# Design review: a three-helix minibinder against a Bacillales tyrosine recombinase domain

The target was a Tyr recombinase domain-containing protein from Bacillales; the sequence used may be only one domain of it. Enzymes of this family cut and rejoin DNA using a catalytic tyrosine.

Target sequence: MKTVQPIRDDRIIEGMKHYFRSRSMRNYLFFCIGIYSGLRVSDLLTITVREARYNYINKVEKKNGHSKRFVVHPSIRSDLDTFIADKADDEYLFASRQRKTISQLKQQPIDRSTAYRFLNEAARKFGLEEFGNHTLRKTWGYRLYQQDERNLALLIDAFGHSDMRVTLRYIGLTQDLLDRATMRMR

The starting design was a 67-residue minibinder made of three helices.

Starting design: SEIEELREELRRSKPAFDRKYPLFEEAARRTGGDLFAAFRSLPPTAKRILADYVFSAILLQLAEADQ

Predicted starting complex, target first:
């Protein structure tokens, strides 16, 4: 009932990419980074232009200073570079189009409701169930494991024998492995 | 919290996983333990149910590692 579903059909994903790219480069990049990186929507919303200039998006947690890294898929690199070319490093990548920037030192990012709105508009056009909190991340996971069903079979076996006791080491997923797998996605 | 949401989602979806997992076990026995061949032999709905549970579990593991 409340289980969020990934987008499974590659033709739908390509259709949604085309739909967004023709209407809003910001929304196109948001969708693509979401499905290529597995970032949470909350993390996507906080990406800065500075972070987007590199091959990896690096996030430093303020509490502990640890850095988290997600690769930028090569298929969007040129569009992303063009999109940020005239933007300041301290701006949010997915900034709101508000005309109030004079009274604020910089534009605010779009909020979750705005992100959900454009994602669900496209989802309805393509006959999908509404986007939930993890739809983008689950779509990333589905596409990642479509590439290598051997890894998925091993994980299914592991979870069948040991509920919720799987570790990142056991499932073979480290950030480096995730980055390499993302680079292989179409 | 994200961790609490993922735990609840897994709890709700576990019965479906448990219902389809025996199909995977039987397929694994038929293929002599070739888990890849076993998975490929499953009906699409069983593949989807088993995979969806794993994806949610991976997301939980990643969320827990962030803490």
């Amino acid at each position: 009932m409340k289980t969020v579903q990934p987008i499974r059909d590659d033709r739908i994903i390509e259709g949604m990419k085309h739909y967004f790219r023709s209407r809003s480069m910001r929304n196109y990049l948001f969708f693509c980074i979401g499905i290529y990186s597995g970032l949470r929507v909350s993390d996507l919303l906080t990406i800065t232009v500075r972070e987007a200039r590199y091959n990896y998006i690096n996030k430093v947690e303020k509490k502990n200073g640890h850095s988290k890294r997600f690769v930028v898929h090569p298929s969007i690199r040129s569009d992303l570079d063009t999109f940020i070319a005239d933007k300041a490093d301290d701006e949010y990548l997915f900034a709101s189009r508000q005309r109030k920037t004079i009274s604020q030192l910089k534009q605010q990012p779009i909020d979750r409701s705005t992100a959900y709105r454009f994602l669900n508009e496209a989802a309805r056009k393509f006959g999908l169930e509404e986007f939930g909190n993890h739809t983008l991340r689950k779509t990333w996971g589905y596409r990642l494991y479509q590439q290598d069903e051997r890894n998925l079979a091993l994980l299914i076996d592991a979870f069948g024998h040991s509920d919720m006791r799987v570790t990142l080491r056991y499932i073979g997923l480290t950030q480096d492995l995730l980055d390499r797998a993302t680079m292989r996605m179409r | 919290s994200e961790i609490e949401e993922l735990r609840e989602e897994l709890r709700r979806s576990k019965p479906a996983f448990d219902r389809k997992y025996p199909l995977f076990e039987e397929a694994a026995r038929r293929t002599g333990g070739d888990l890849f061949a076993a998975f490929r032999s499953l009906p699409p709905t069983a593949k989807r149910i088993l995979a969806d549970y794993v994806f949610s579990a991976i997301l939980l593991q990643l969320a827990e590692a962030d803490q």

Its first helix ran from the target's Arg40 and His134, past Thr3 and Lys138, to Ile156, Asp157 and Gly160, where Phe17, Tyr21 and Phe24 sat. The second helix placed Leu35, Phe36 and Phe39 over a stretch from Glu149 to Asp157. The third lay along the middle of the site, with Leu50, Val54 and Phe55 among its apolar contacts and charged residues towards its ends.

Both the structures and the binding outcomes below were computed, not measured, so every effect is a prediction. Each mutant was compared with the parent, meaning the best design up to that point.

## Arg12Ile and Phe36Leu

The first mutant carried two changes. Arg12, in helix 1, made only slight contact with the target's Lys2 and Thr3. Phe36, in helix 2, lay against the target's Glu149 and Arg150.

With Arg12Ile and Phe36Leu in place, the target was predicted to be engaged better than by the parent, and both changes were carried forward. Ile12 lightly touched the target's Met1, while Leu36 kept both of Phe36's neighbors. Taking a positive charge away from Lys2 may have helped, but the pair does not show which change mattered.

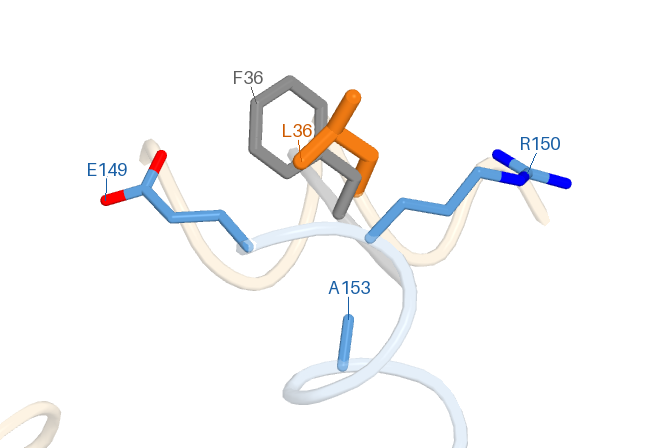
Phe36Leu beside the target's Glu149, Arg150 and Ala153, with the old side chain in gray, the new one in orange and the target's residues in blue. Throughout, dashed lines are the polar contacts of just the one model drawn; the text follows the consensus of the predictions, so the two can differ.

## Arg48Asp and Ser56Asp

Both changes were in helix 3. Arg48 sat against the target's Arg8, positive beside positive, and Ser56 only grazed the target's Lys138.

Arg48Asp with Ser56Asp, predicted call: better. Both became part of the parent. Asp48 formed a salt bridge with Arg8, and Asp56 formed one with Lys138. Elsewhere, the binder's Leu10 lost the target's Met164 and Leu62 lost Trp140, while Tyr53 gained Phe159. The likely reason is charge: two acids now faced two basic residues, though their shares cannot be separated.

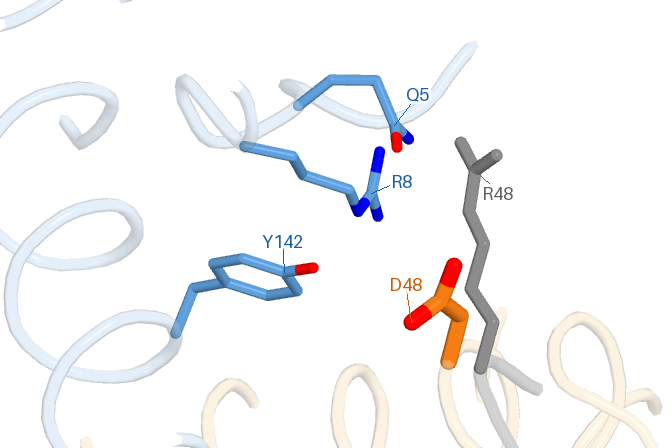
Arg48Asp, drawn with the target's Gln5, Arg8 and Tyr142.

## Ile12Glu and Gln67Glu

Ile12 in helix 1 now rested on the target's Met1 and Thr3. Gln67, in the loop at the binder's end, made a slight contact with the target's Lys63.

Of the two, the parent was the predicted better binder, and the mutant was dropped. Glu12 hydrogen-bonded to Thr3, and Glu67 formed a salt bridge with Lys63, but the binder's Glu9 lost its contact with Thr3. Exchanging an apolar side chain for a charged one beside Met1 may have cost more than the new polar contacts returned.

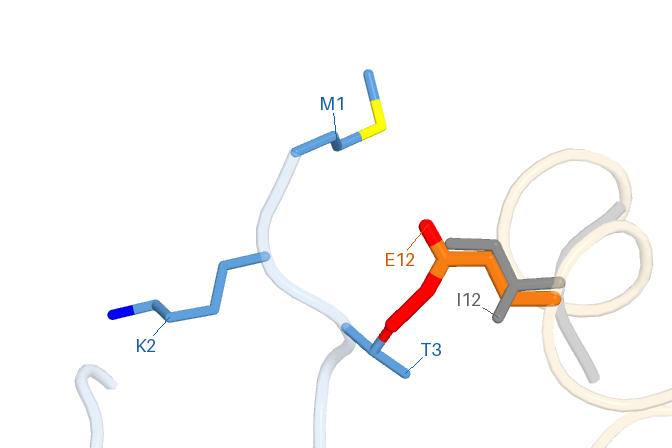
Ile12Glu near the target's Met1, Lys2 and Thr3.

## Ala51Phe

This mutant had a single change. Ala51, in helix 3, touched the target only at Leu152.

The predicted outcome of Ala51Phe was a gain in binding to the target, and Phe51 was carried forward. It kept Leu152 and added the target's Gly141, Tyr142 and Tyr145, while the binder's Phe39 gave up Tyr145. A larger aromatic side chain probably covered more of this partly aromatic surface. With no second change, the gain can be assigned to this position.

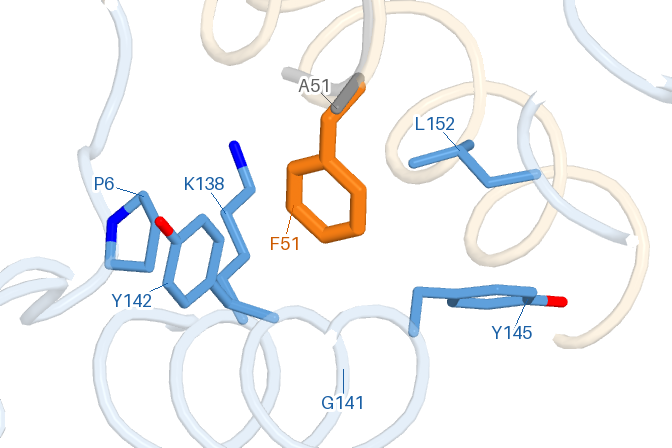
Ala51Phe among the target's Pro6, Lys138, Gly141, Tyr142, Tyr145 and Leu152.

## Arg40Glu and Gln61Met

Arg40, in helix 2, held a salt bridge with the target's Glu149. Gln61, in helix 3, sat against the target's Leu168.

With Arg40Glu and Gln61Met in place, the target was predicted to be engaged far worse than by the parent, which stayed as it was. Glu40 sat close to Glu149 with the same charge. Met61 kept Leu168 and added Thr167. The binder's Lys47 formed a new salt bridge with Glu149, but Phe17 lost Gly160 and Phe55 lost Tyr145. The reversed charge at position 40 is the plainest suspect, although Gln61Met may have contributed.

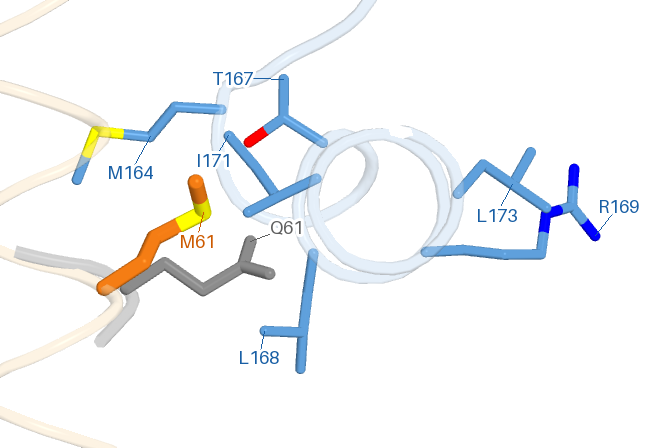
Gln61Met with the target's Met164, Thr167, Leu168, Arg169, Ile171 and Leu173.

## Leu50Tyr

Leu50, in helix 3, rested on the target's Ile156. It was the only residue changed.

Leu50Tyr, predicted call: far worse. The parent was kept. The modelling gave no dependable placement for this mutant, so there are no new contacts to read. Tyrosine is bulkier than leucine and carries a polar hydroxyl, so it may simply not have suited the space beside Ile156.

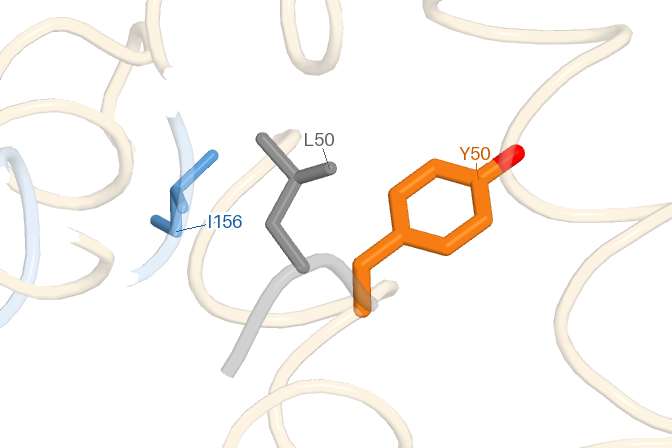
Leu50Tyr laid onto the earlier design's pose, with the target's Ile156.

## Arg19Glu and Leu35Pro

Arg19, in helix 1, had no lasting contact with the target. Leu35, in helix 2, lay against the target's Leu154 and Asp157.

Of the two, the mutant was the predicted better binder, and both changes entered the parent. Glu19 still made no steady contact. Pro35 kept Leu154 and exchanged Asp157 for Ala153, while the binder's Tyr21 gained a hydrogen bond to Asp157. These modest shifts do not settle why the prediction improved, or which change was responsible.

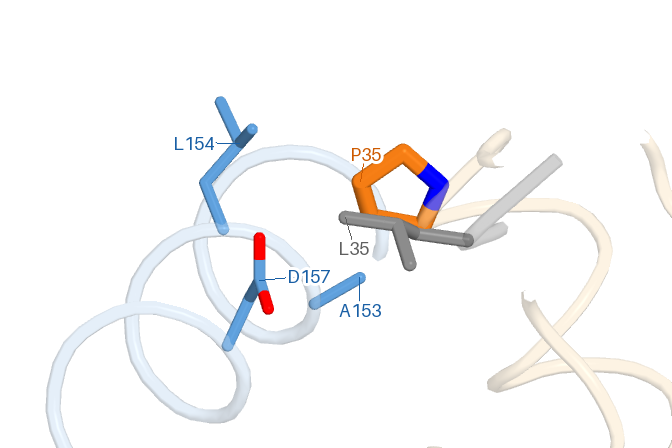
Leu35Pro beside the target's Ala153, Leu154 and Asp157.

## Pro35Leu and Leu36Val

This mutant restored leucine at position 35 and shortened its neighbor. Pro35 touched the target's Ala153 and Leu154; Leu36 touched Glu149 and Arg150.

The predicted outcome of Pro35Leu with Leu36Val was a large loss of binding to the target, so Pro35 and Leu36 stayed. Leu35 returned to Leu154 and Asp157, while Val36 reached only Arg150. The binder's Phe39 lost Ala153, and the backbone of Gln67 lost its hydrogen bond to Lys63. Valine's smaller size may explain the lost contact with Glu149, but the two changes cannot be weighed separately.

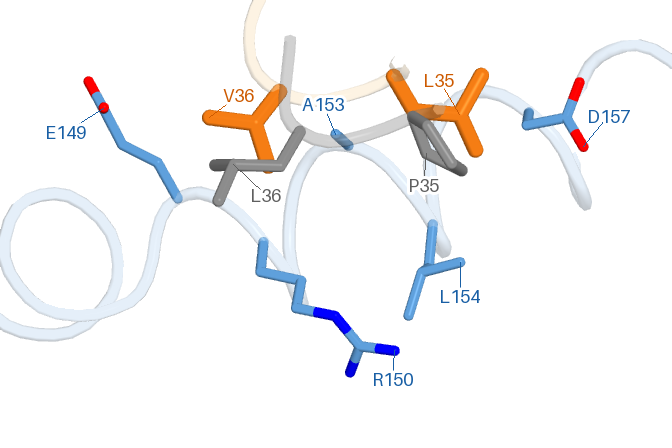
Pro35Leu and Leu36Val with the target's Glu149, Arg150, Ala153, Leu154 and Asp157.

## Glu5Leu and Leu50Ile

Glu5, in helix 1, hydrogen-bonded to the target's Asn133. Leu50 again sat on Ile156.

With Glu5Leu and Leu50Ile in place, the target was predicted to be engaged far worse than by the parent, and neither change was kept. Leu5 still touched Asn133 but without the hydrogen bond, and Ile50 remained on Ile156. The binder's Tyr21 exchanged its hydrogen bond to Asp157 for one to the backbone of Ile156, and Phe17 lost Ile156. An apolar side chain cannot replace glutamate's hydrogen bond, which may be part of the cost.

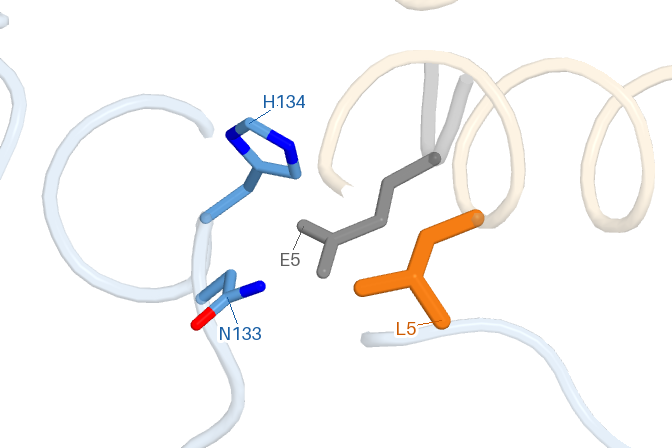
Glu5Leu near the target's Asn133 and His134.

## Tyr21Arg and Leu59Ala

Tyr21, in helix 1, lay on the target's Ile156 and Gly160 and hydrogen-bonded to Asp157. Leu59, in helix 3, covered part of the target's Lys138.

Tyr21Arg with Leu59Ala, predicted call: far worse. The parent stood. Arg21 only brushed Phe159, and Ala59 only brushed Arg137. The binder's Glu9 also lost its salt bridge with Lys138. Losing tyrosine's aromatic ring and leucine's bulk together probably left the interface thinner, with no way to divide the blame.

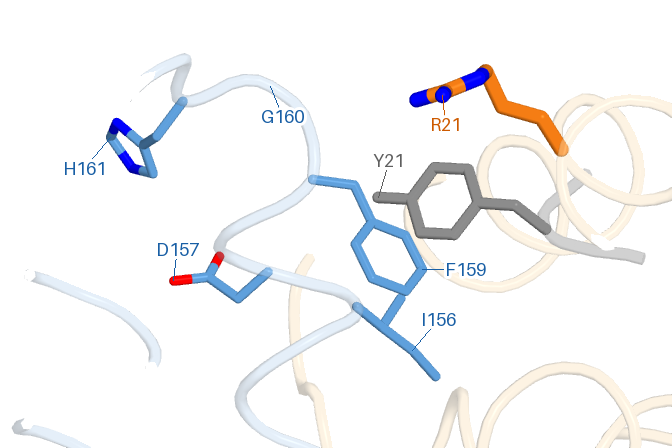
Tyr21Arg with the target's Ile156, Asp157, Phe159, Gly160 and His161.

## Leu36Asp and Leu62Met

Leu36 still lay against Glu149 and Arg150. Leu62, in helix 3, rested on the target's Gln175 and Leu178.

Of the two, the parent was by far the predicted better binder, and it was retained. Asp36 kept Arg150 but not Glu149. Met62 made only light contact with Arg137, Gln175 and Leu178. The binder's Tyr21 lost its hydrogen bond to Asp157. Aspartate is both polar and negative, a doubtful match for a place beside Glu149, though Leu62Met could share the cost.

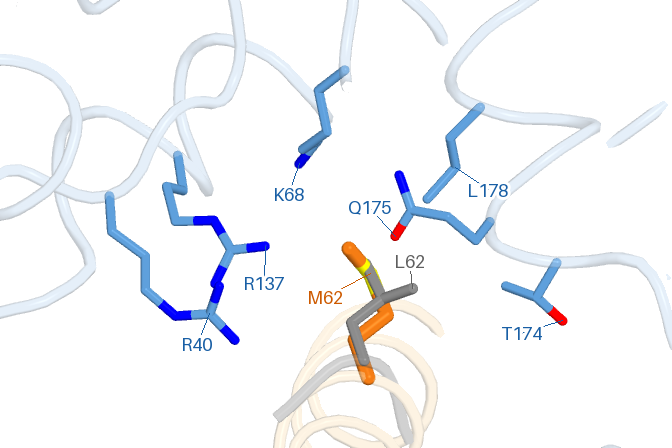
Leu62Met with the target's Arg40, Lys68, Arg137, Thr174, Gln175 and Leu178.

## Tyr21Arg and Phe39Tyr

Tyr21 held the same contacts as before. Phe39, in helix 2, was set among the target's Glu149, Leu152, Ala153 and Ile156.

The predicted outcome of Tyr21Arg with Phe39Tyr was a large loss of binding to the target, and the parent was unchanged. Arg21 kept Gly160 but lost Ile156 and the hydrogen bond to Asp157. Tyr39 touched the same four residues as Phe39. The contacts therefore point towards position 21, but a cost from tyrosine's added hydroxyl at position 39 cannot be excluded.

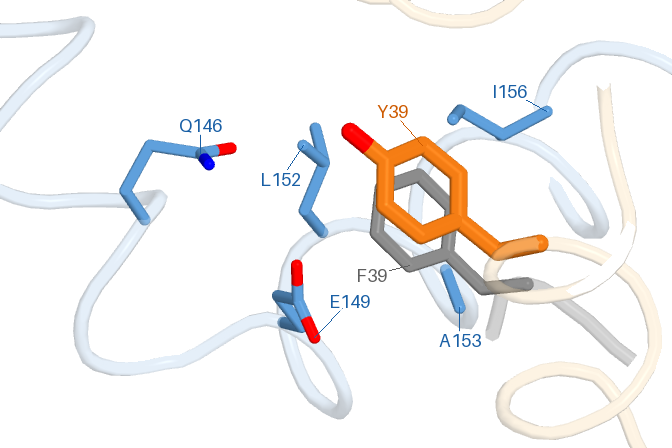
Phe39Tyr among the target's Gln146, Glu149, Leu152, Ala153 and Ile156.

## Phe17Val and Leu36Lys

Phe17, in helix 1, sat against the target's Ile156, Phe159 and Gly160. Leu36 kept its place by Glu149 and Arg150.

With Phe17Val and Leu36Lys in place, the target was predicted to be engaged far worse than by the parent, and both changes were discarded. Val17 had no steady contact with the target. Lys36 touched Arg150 and Leu154 but not Glu149, and the binder's Arg40 lost its salt bridge with Glu149. Valine was probably too small to replace phenylalanine's contacts, while a lysine beside Arg150 may have added an unfavorable charge.

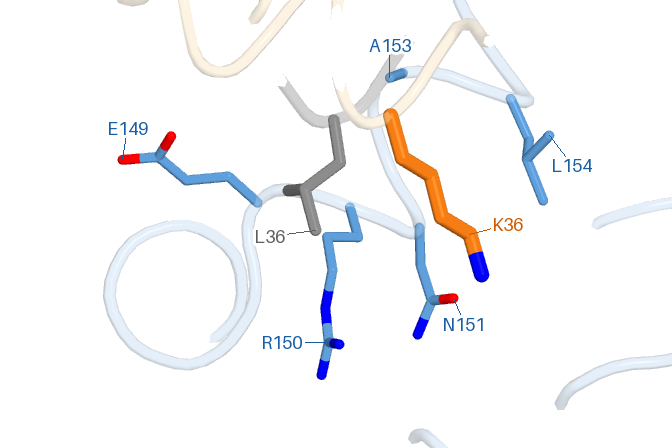
Leu36Lys with the target's Glu149, Arg150, Asn151, Ala153 and Leu154.

## Phe17Tyr and Leu50Ile

Phe17 was again in contact with Ile156, Phe159 and Gly160, and Leu50 with Ile156.

Phe17Tyr with Leu50Ile, predicted call: far worse. The parent remained. Tyr17 only skimmed Phe159, while Ile50 still lay on Ile156. The binder's Tyr21 lost its hydrogen bond to Asp157, and Tyr53 lost Met164. The added hydroxyl may have suited this apolar spot poorly, but the effect of Leu50Ile was not isolated.

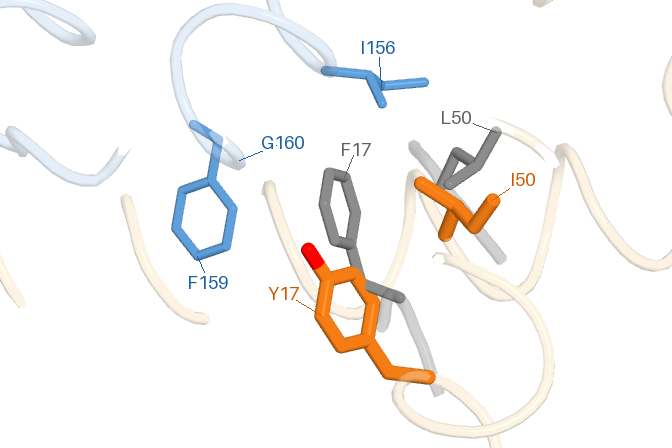
Phe17Tyr and Leu50Ile beside the target's Ile156, Phe159 and Gly160.

## Gln61Leu and Leu62Tyr

Gln61 touched Leu168, and its side chain hydrogen-bonded to the backbone of the target's Leu173. Leu62 lay on Gln175 and Leu178.

Of the two, the parent was the predicted better binder, so neither change was adopted. Leu61 kept Leu168 but lost the hydrogen bond, which leucine's side chain cannot make. Tyr62 kept Leu178 and lost Gln175. Either loss could have contributed.

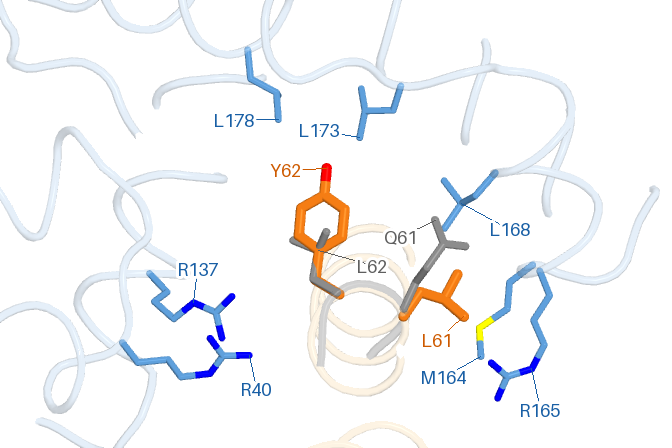
Gln61Leu and Leu62Tyr with the target's Arg40, Arg137, Met164, Arg165, Leu168, Leu173 and Leu178.

## The final design

The best design overall was the mutant that introduced Arg19Glu and Leu35Pro. It also carried Arg12Ile, Phe36Leu, Arg48Asp, Ser56Asp and Ala51Phe, and was predicted to bind far better than the starting design.

Final design: SEIEELREELRISKPAFDEKYPLFEEAARRTGGDPLAAFRSLPPTAKDILFDYVFDAILLQLAEADQ

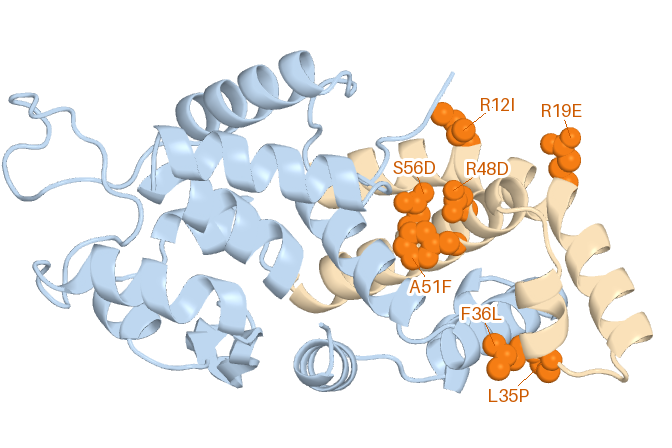
The whole final complex, with the target in pale blue, the binder in pale orange and the side chains that differ from the start shown as orange spheres.

## What this target wants from a binder

The predictions favored an apolar and aromatic core with charges matched around it. The clearest single lesson was at position 51, where phenylalanine spread over Gly141, Tyr142, Tyr145 and Leu152. At position 50, leucine suited Ile156 and tyrosine was strongly disfavored; isoleucine appeared only in losing pairs, so its own effect stayed open.

Near Ile156 and Gly160, the predictions favored keeping Phe17 and Tyr21. Valine or tyrosine at 17, and arginine at 21, lost contacts in mutants predicted to be far worse, though always with a second change. Leucine was the best-supported choice at position 36, since valine, aspartate and lysine all appeared in poor pairs. Pro35 and Ile12 arrived in favorable pairs, and their separate worth is unproven.

Around this core, charge should answer charge: acids at 48 and 56 for the target's Arg8 and Lys138, and arginine at 40 for Glu149. Glu5 and Gln61 are worth keeping for their hydrogen bonds, and Leu59 and Leu62 for their apolar cover, again with the doubt that comes from paired changes.

What to avoid is a like charge facing the target, a shortened side chain in the core, or a polar group placed there for one new contact. A new salt bridge at the edge did not reliably rescue a mutant in these predictions.